Reading a binder against FliS, one substitution at a time

The target is the bacterial flagellar secretion chaperone FliS.

Target sequence: MAFNQNIAQEYNRNKILTASPAELTLMLYEGAIKFCNIAIVAIEKKDYEKANINIKKAENIITEFKVTLNHKYAVAEDFEKIYDYIYSLLVEANMNKDTEVLNRALDEIRGMRDTWKEVMKRAKSTNQ

Starting binder sequence: MPPSARRPRRRLQRILQRIEELEERAERSGGEEAKRLMEEVRQALEEILGAVSSSDRMVRFFLRIFGLDQ

Computed backbone of the complex, before any changes:
């Protein structure tokens, strides 16, 4: 099933408008993962235009995460360092069309997605 | 991966490990100590959640990047 069209249908406008900040963050992690996977396949097929488009979409998501951090909280600095690292990997991967570097970026994004899911799960448990 | 390379997630993992340790201590504790430990856990999780800003900006960004804006 084609992920691009199904993502647009599954991300119903009303659902997005009512999503919590944590839910939006999770959805954006999933989007970045998808864009990286599309770019990996594109590089393997030597479709460098498609790879560039999709890597830049992932970069834009990472940039948005960074610029929206609330530095009132000390942990925001930890997130910022992680996002800077991921961004640097995405830029290098795109510059060199290097799937090995892109897979490293993807692994870091997946790690953050999984970490975020755990935070959400624990937060719900502790509020009961 | 080079030995000198540091994973940026290591600091965040230590924070989560401490939260897990506090939860385990609370399970072994009773009464006011357990309540105090779980309040500390809840506060730590709220700090992580709070660091992720919620705004109309992020909603608008989401709609734009997925082509859902009109």
């Amino acid at each position: 099933m084609a992920f691009n069209q199904n993502i647009a249908q599954e991300y119903n406008r009303n659902k997005i408008l009512t999503a919590s900040p944590a839910e939006l963050t999770l959805m954006l992690y999933e989007g970045a993962i998808k864009f990286c996977n599309i770019a990996i396949v594109a590089i393997e097929k030597k479709d460098y235009e498609k790879a560039n488009i999709n890597i830049k979409k992932a970069e834009n998501i990472i940039t948005e995460f960074k610029v929206t951090l609330n530095h009132k909280y000390a942990v925001a600095e930890d997130f910022e360092k992680i996002y800077d690292y991921i961004y640097s990997l995405l830029v290098e991967a795109n510059m060199n069309k290097d799937t090995e570097v892109l897979n490293r970026a993807l692994d870091e994004i997946r790690g953050m997605r999984d970490t975020w899911k755990e935070v959400m799960k624990r937060a719900k448990s502790t509020n009961q | 991966m080079p030995p000198s390379a540091r994973r940026p997630r290591r600091r965040l993992q230590r924070i989560l490990q401490r939260i897990e340790e506090l939860e385990e201590r609370a399970e072994r504790s009773g009464g006011e100590e357990a309540k105090r430990l779980m309040e500390e856990v809840r506060q730590a999780l709220e700090e992580i959640l709070g660091a992720v800003s919620s705004s109309d900006r992020m909603v608008r960004f989401f709609l734009r990047i997925f082509g859902l804006d009109q």

Everything reported here, structures and changes in binding alike, is a computed prediction and not a measurement.

The starting design is the first incumbent. What happens when Met1 to Val, Gln13 to Thr and Val52 to Thr are made together? Met1, in the loose leading end, only grazes the target's Tyr85. Gln13, in the binder's first helix, hydrogen-bonds to Thr115, and Val52, in the second helix, packs against Thr25 and Trp116.

The set is predicted to be deleterious, so the incumbent stays. Val1 and Thr13 hold no steady contact, and Thr52 keeps only Trp116. The shorter side chain at 13, which loses its hydrogen bond, may contribute, but nothing here separates the three substitutions.

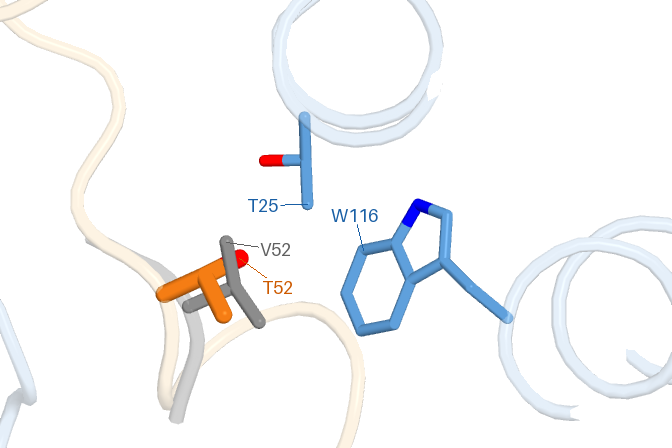
Close-up of Val52 to Thr with the target's Thr25 and Trp116; the old side chain is gray, the new one orange and the target's residues blue. Each close-up shows one of several predicted models, with close polar atoms joined by dashes; the description keeps to bonds found in a majority of the models.

Pro8 sits early in the first helix, against the target's Lys81 and Ile82. How does the design respond to Pro8 to Ala alone?

Predicted binding is much stronger, and Ala8 is carried forward in a new incumbent. Ala8 touches Asp78 as well as Lys81 and Ile82, and nearby Pro2, Ser4 and Arg11 gain contacts with Tyr85, Lys81 and Asp78. A likely reason is that alanine suits a helix, while proline tends to disturb one.

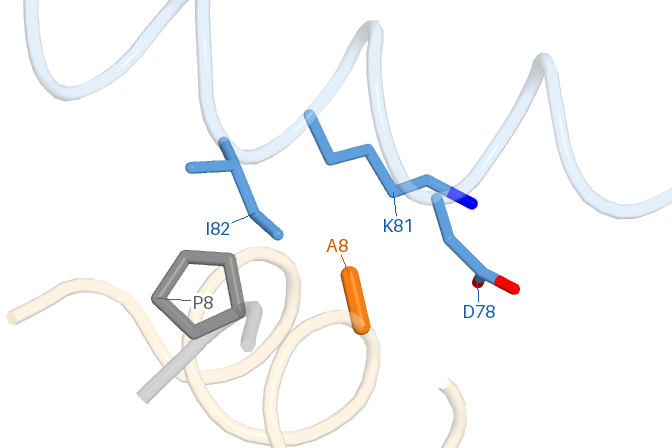
Close-up of Pro8 to Ala, the old binder laid onto the new pose, with the target's Asp78, Lys81 and Ile82.

In this incumbent, Met1 rests on the target's Tyr85. Does Met1 to Ser matter?

It is predicted to be neutral, and the incumbent is kept. Ser1 makes no steady contact, which suggests that the small greasy contact at this loose end adds little.

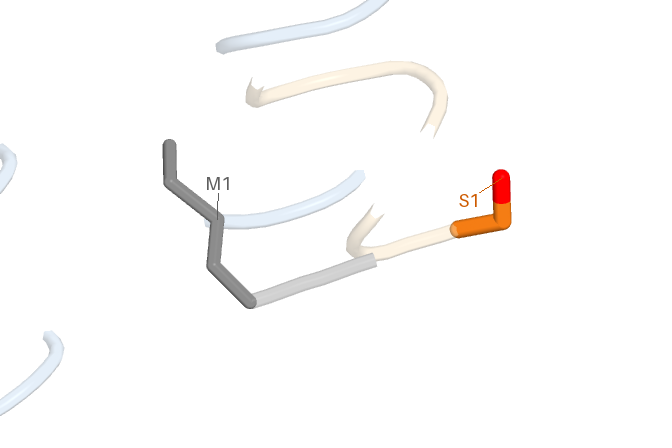
Close-up of Met1 to Ser, the old binder laid onto the new pose, with no target residue close enough to be drawn.

Consider Ala51 to Arg, Ser53 to Gly and Ser54 to Asn together. Ala51, near the end of the second helix, packs on the target's Tyr73 and Ala76 and shares a backbone-to-backbone hydrogen bond with Asn70. In the loop that follows, Ser53 lightly brushes Pro21 and Thr68, while Ser54 packs on Pro21. What is the combined effect?

Predicted binding is weaker, and the incumbent holds. Arg51 only grazes Tyr73, its backbone bond is gone, and neither new loop residue keeps a steady contact. Arginine is probably too large for the place alanine fills, though the loop changes may share the blame.

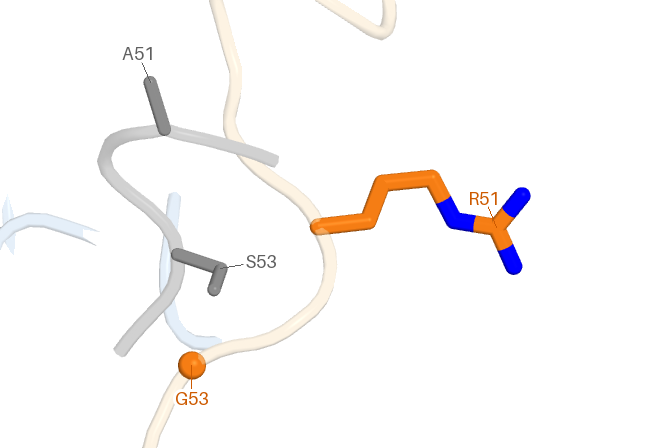
Close-up of Ala51 to Arg and Ser53 to Gly, the old binder laid onto the new pose, with no target residue close enough to be drawn.

Ile65 lies late in the third helix, against the target's Lys57. Can a charged residue stand there, as in Ile65 to Glu?

The substitution is predicted to be neutral, so it is not adopted. Glu65 hydrogen-bonds to Asn60 instead, and the binder's Phe66 picks up Ile61. The new polar contact may roughly repay the lost greasy one.

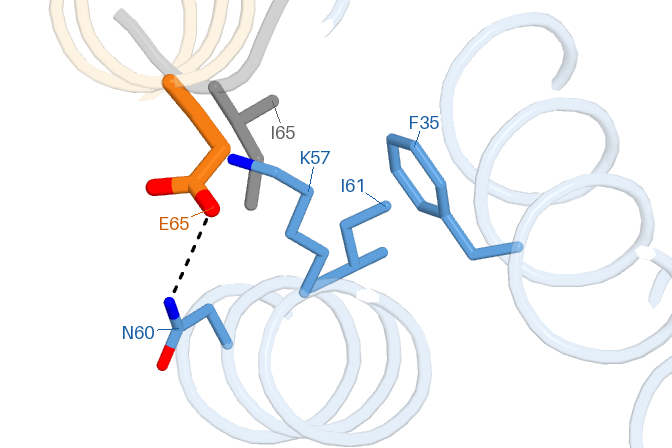
Close-up of Ile65 to Glu with the target's Phe35, Lys57, Asn60 and Ile61.

What follows from Ala8 to Leu, Glu47 to Asp and Arg57 to Lys in one variant? Ala8 touches the target's Asp78, Lys81 and Ile82; Glu47, in the second helix, packs on Tyr73; Arg57, at the start of the third, forms a salt bridge with Glu64.

Predicted binding is much weaker, and the incumbent is unchanged. Leu8 no longer reaches Asp78, Asp47 still meets Tyr73, and Lys57 merely grazes Glu64. The lost salt bridge is a plausible part of the cause, but the three effects cannot be told apart.

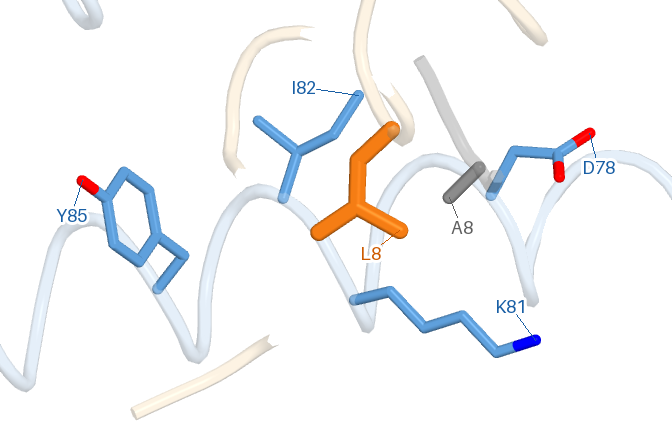
Close-up of Ala8 to Leu with the target's Asp78, Lys81, Ile82 and Tyr85.

Now take Glu23 to Val, Ile48 to Val and Phe66 to Tyr. Glu23, in the first helix, pairs its charge with the target's Arg122. Ile48, in the second, packs on Phe79 and Val119, and Phe66, late in the third, on Gly31 and Phe35. Is the variant an improvement?

It is predicted to be deleterious, and the incumbent remains. Val23 touches Arg122 without a salt bridge, Val48 keeps both its partners, and Tyr66 keeps only Phe35. Losing the negative charge opposite Arg122 may be what hurts, though the other two changes cannot be excluded.

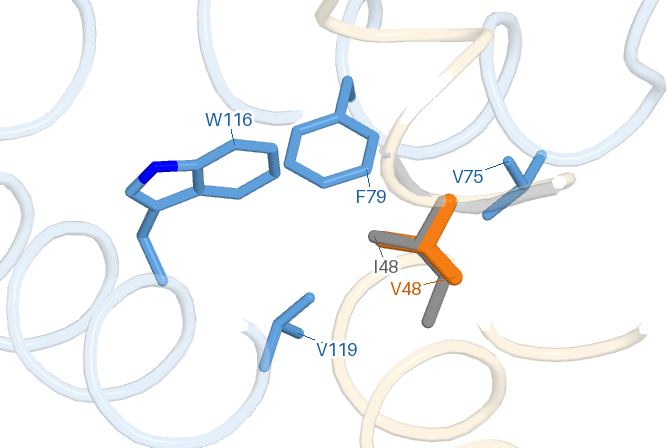
Close-up of Ile48 to Val with the target's Val75, Phe79, Trp116 and Val119.

How does the incumbent take Met1 to Tyr, Glu23 to Met and Leu63 to Gly? Met1 packs on the target's Tyr85, Glu23 bridges to Arg122, and Leu63, in the third helix, packs on Arg13 and Ile16.

Predicted binding is weaker, and none of the three is kept. Tyr1 still meets Tyr85 and Met23 still touches Arg122, now without the salt bridge, while Gly63 has no steady contact. Glycine has no side chain to cover Ile16, a probable but unisolated cost.

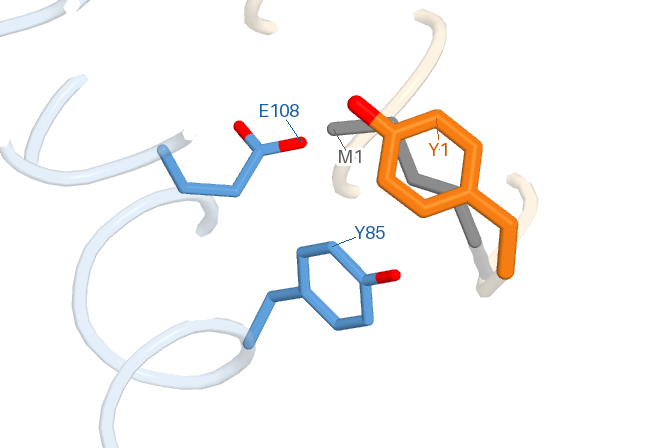
Close-up of Met1 to Tyr with the target's Tyr85 and Glu108.

Ser4, at the start of the first helix, packs on the target's Lys81; Ile48 packs on Phe79 and Val119; Phe61, in the third helix, packs on Leu28, Asn60, Ile61 and Glu64. What do Ser4 to Pro, Ile48 to Leu and Phe61 to Met do together?

They are predicted to be deleterious, leaving the incumbent in place. Pro4 keeps Lys81 and Leu48 even adds Val75, but Met61 retains only Glu64. The loss of the broad aromatic ring at 61 may explain the result, with the usual doubt about a combined change.

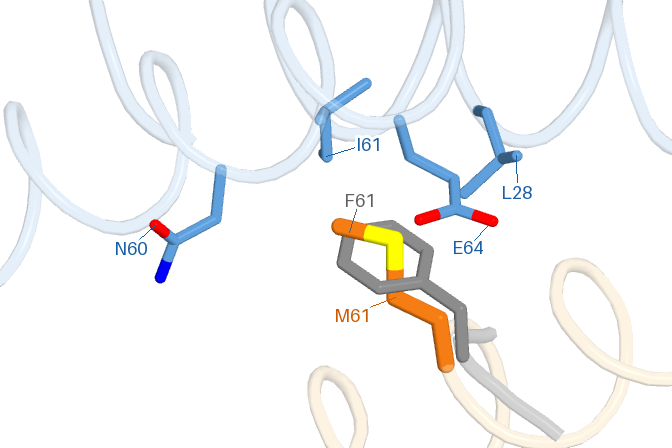
Close-up of Phe61 to Met with the target's Leu28, Asn60, Ile61 and Glu64.

Would larger side chains help, as in Arg11 to Trp, Leu12 to Phe and Ala51 to Val? Arg11 forms a salt bridge with the target's Asp78, its neighbor Leu12 packs on Phe79 and Thr115, and Ala51 packs on Tyr73 and Ala76 and bonds to Asn70 through the backbone.

Predicted binding is weaker, and the incumbent stands. Yet Trp11 and Val51 each touch more target residues than before, and Val51 keeps its backbone bond. Phe12 meets Thr115 and Glu118, while Met1, Pro2 and Ser4 lose their contacts. The added bulk may push the first helix out of its preferred place.

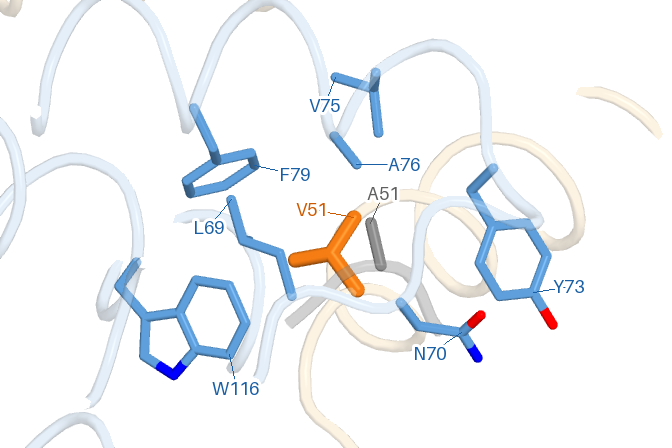
Close-up of Ala51 to Val with the target's Leu69, Asn70, Tyr73, Val75, Ala76, Phe79 and Trp116.

What of Met1 to Trp, Leu16 to Val and Ser54 to Ile? Met1 packs on the target's Tyr85, Leu16, in the first helix, just skims Thr115 and Val119, and Ser54, in the loop before the third helix, packs on Pro21.

The variant is predicted to be strongly deleterious, and the incumbent is retained. Trp1 still meets Tyr85, Val16 packs on Glu118, and Ile54 adds Leu24 to Pro21. These contacts do not explain so large a drop.

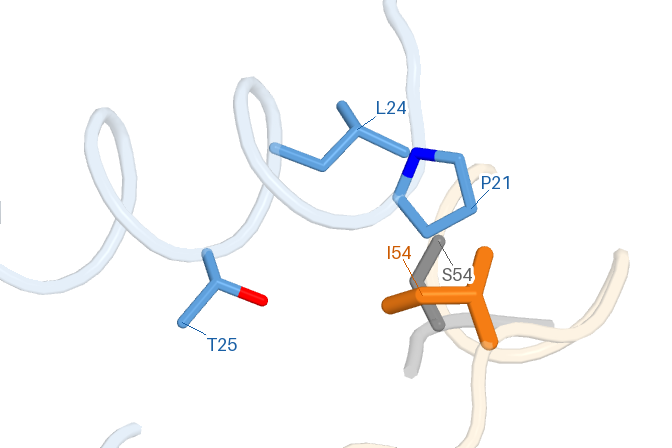
Close-up of Ser54 to Ile with the target's Pro21, Leu24 and Thr25.

Met58, in the third helix, packs on the target's Leu24, Leu28, Phe65 and Thr68. What does Met58 to Gly do on its own?

It is predicted to be beneficial, and Gly58 joins Ala8 in the new incumbent. Gly58 itself barely meets Leu24 and Glu64, but Ser54 now packs on Leu24 and forms a backbone hydrogen bond to Thr25. Removing a bulky side chain may let the loop sit closer, although the contacts alone do not settle it.

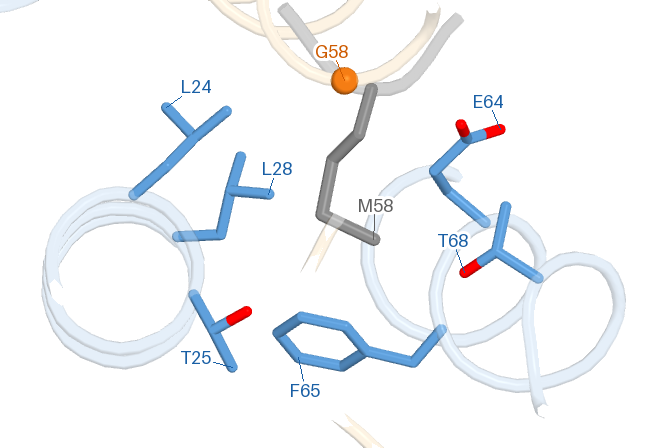
Close-up of Met58 to Gly with the target's Leu24, Thr25, Leu28, Glu64, Phe65 and Thr68.

Next come Gln13 to Arg, Val52 to Asn and Val59 to Arg. Gln13 now has no steady contact, Val52 packs on the target's Phe79 and Trp116, and Val59, in the third helix, lightly touches Ile16, Leu17 and Leu24. Where does this leave predicted binding?

It is stronger, and all three substitutions enter the new incumbent. Arg13 still contacts nothing steadily. Asn52 hydrogen-bonds to Tyr29 and Tyr83, and its backbone bonds to Thr25; Arg59 hydrogen-bonds to the backbone of Ile16 and Ala19. These new polar contacts probably help, but the credit cannot be divided.

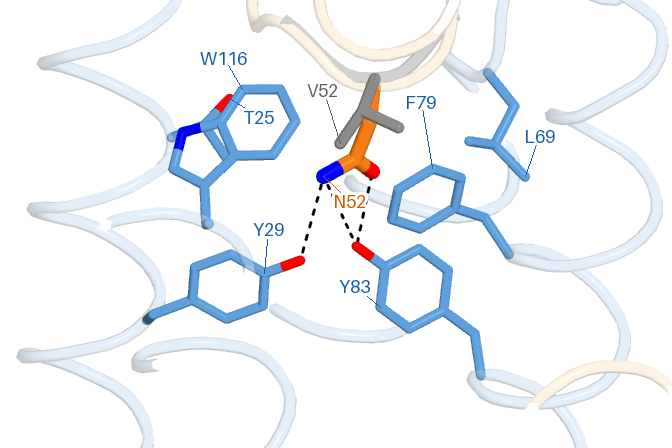
Close-up of Val52 to Asn with the target's Thr25, Tyr29, Leu69, Phe79, Tyr83 and Trp116.

Do Glu20 to Asp, Glu47 to Trp and Leu68 to Gln suit this incumbent? Glu20, in the first helix, scarcely reaches the target's Arg122, Glu47 packs on Tyr73, and Leu68, in the trailing end, forms a backbone hydrogen bond to Arg13.

Predicted binding is weaker, so they are dropped. Asp20 gains a salt bridge with Arg122 and Trp47 stays on Tyr73, but Gln68 only grazes Gln9. The lost bond to Arg13 may outweigh the gain, though no single change is isolated.

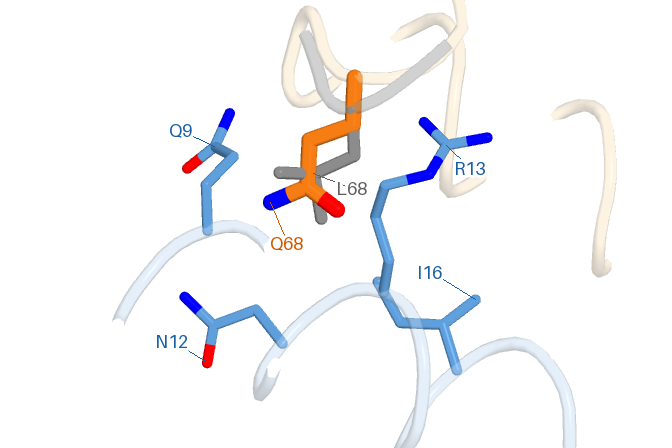
Close-up of Leu68 to Gln with the target's Gln9, Asn12, Arg13 and Ile16.

Arg9, in the first helix, forms a salt bridge with the target's Glu108. Is that charge needed, or will Arg9 to Leu do?

The substitution is predicted to be neutral, and the incumbent keeps its arginine. Leu9 packs on Ile82, and Leu12 gains Met112. Greasy contact may simply offset the lost charge pair.

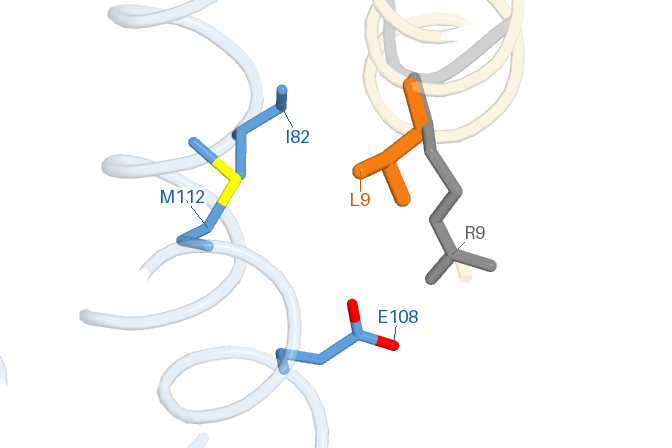
Close-up of Arg9 to Leu with the target's Ile82, Glu108 and Met112.

What if Leu45 to Ile, Ser53 to Phe and Arg59 to Glu are combined? Leu45, in the second helix, packs on the target's Val119, Arg122 and Ala123; Ser53 packs on Pro21; Arg59 hydrogen-bonds to the backbone of Ile16 and Ala19.

The variant is predicted to be deleterious, and the incumbent is unchanged. Ile45 loses Val119, Phe53 only skims Pro21 and Thr68, and Glu59 keeps just Leu17. Asn52 and Ser54 also lose their backbone bonds to Thr25. Reversing the charge at 59 may contribute, without being proved the cause.

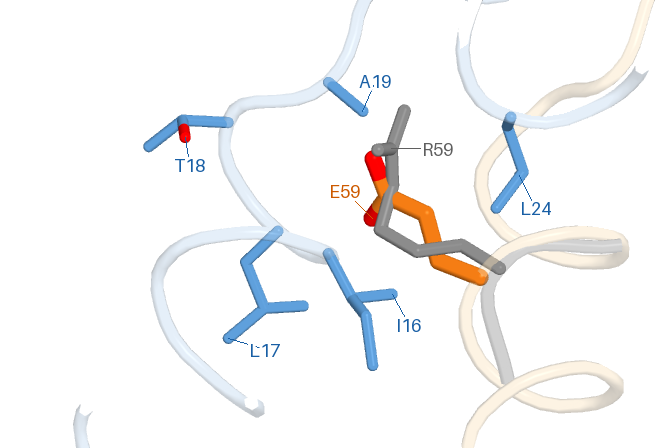
Close-up of Arg59 to Glu with the target's Ile16, Leu17, Thr18, Ala19 and Leu24.

The overall best is therefore the incumbent carrying Ala8, Arg13, Asn52, Gly58 and Arg59, with predicted binding much stronger than at the start.

Final binder sequence: MPPSARRARRRLRRILQRIEELEERAERSGGEEAKRLMEEVRQALEEILGANSSSDRGRRFFLRIFGLDQ

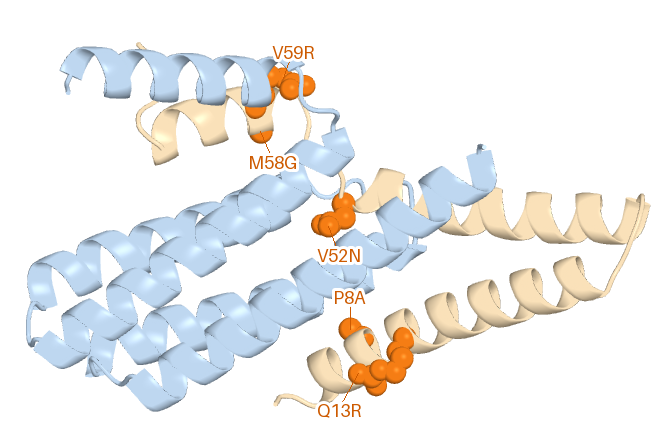
The whole final complex, target pale blue and binder pale orange, with the side chains that differ from the start as orange spheres.

What does FliS want from a binder, as far as these predictions go? On the first helix, they favor a small, helix-friendly alanine at 8 over proline; leucine there appears only in a losing combination. Acidic Asp78 and Arg122 are met by Arg11 and Glu23, and every variant that removes either charge is predicted to be weaker, always alongside other changes. Arg9 is less critical, since leucine does as well.

On the second helix, nonpolar Leu45, Ile48 and Leu49 cover Phe79, Trp116 and Val119. Position 51 favors small alanine, and 52 appears to suit asparagine, which can bond with the tyrosines nearby. The serines at 53 and 54 are best left alone, as every combination that alters them loses.

On the third helix, Phe61, Phe62, Leu63 and Phe66 supply the greasy surface for Ile16, Leu28 and Phe35, while Arg57 pairs with Glu64. Glycine is favored over methionine at 58, and arginine seems to suit 59. Positions 1 and 65 tolerate a polar residue.

The predictions advise against bulk at 51, against giving up charge pairs at 11, 23 and 57, and against judging a design by its number of contacts. Only the single changes at 1, 8, 9, 58 and 65 are isolated; the other lessons remain tentative.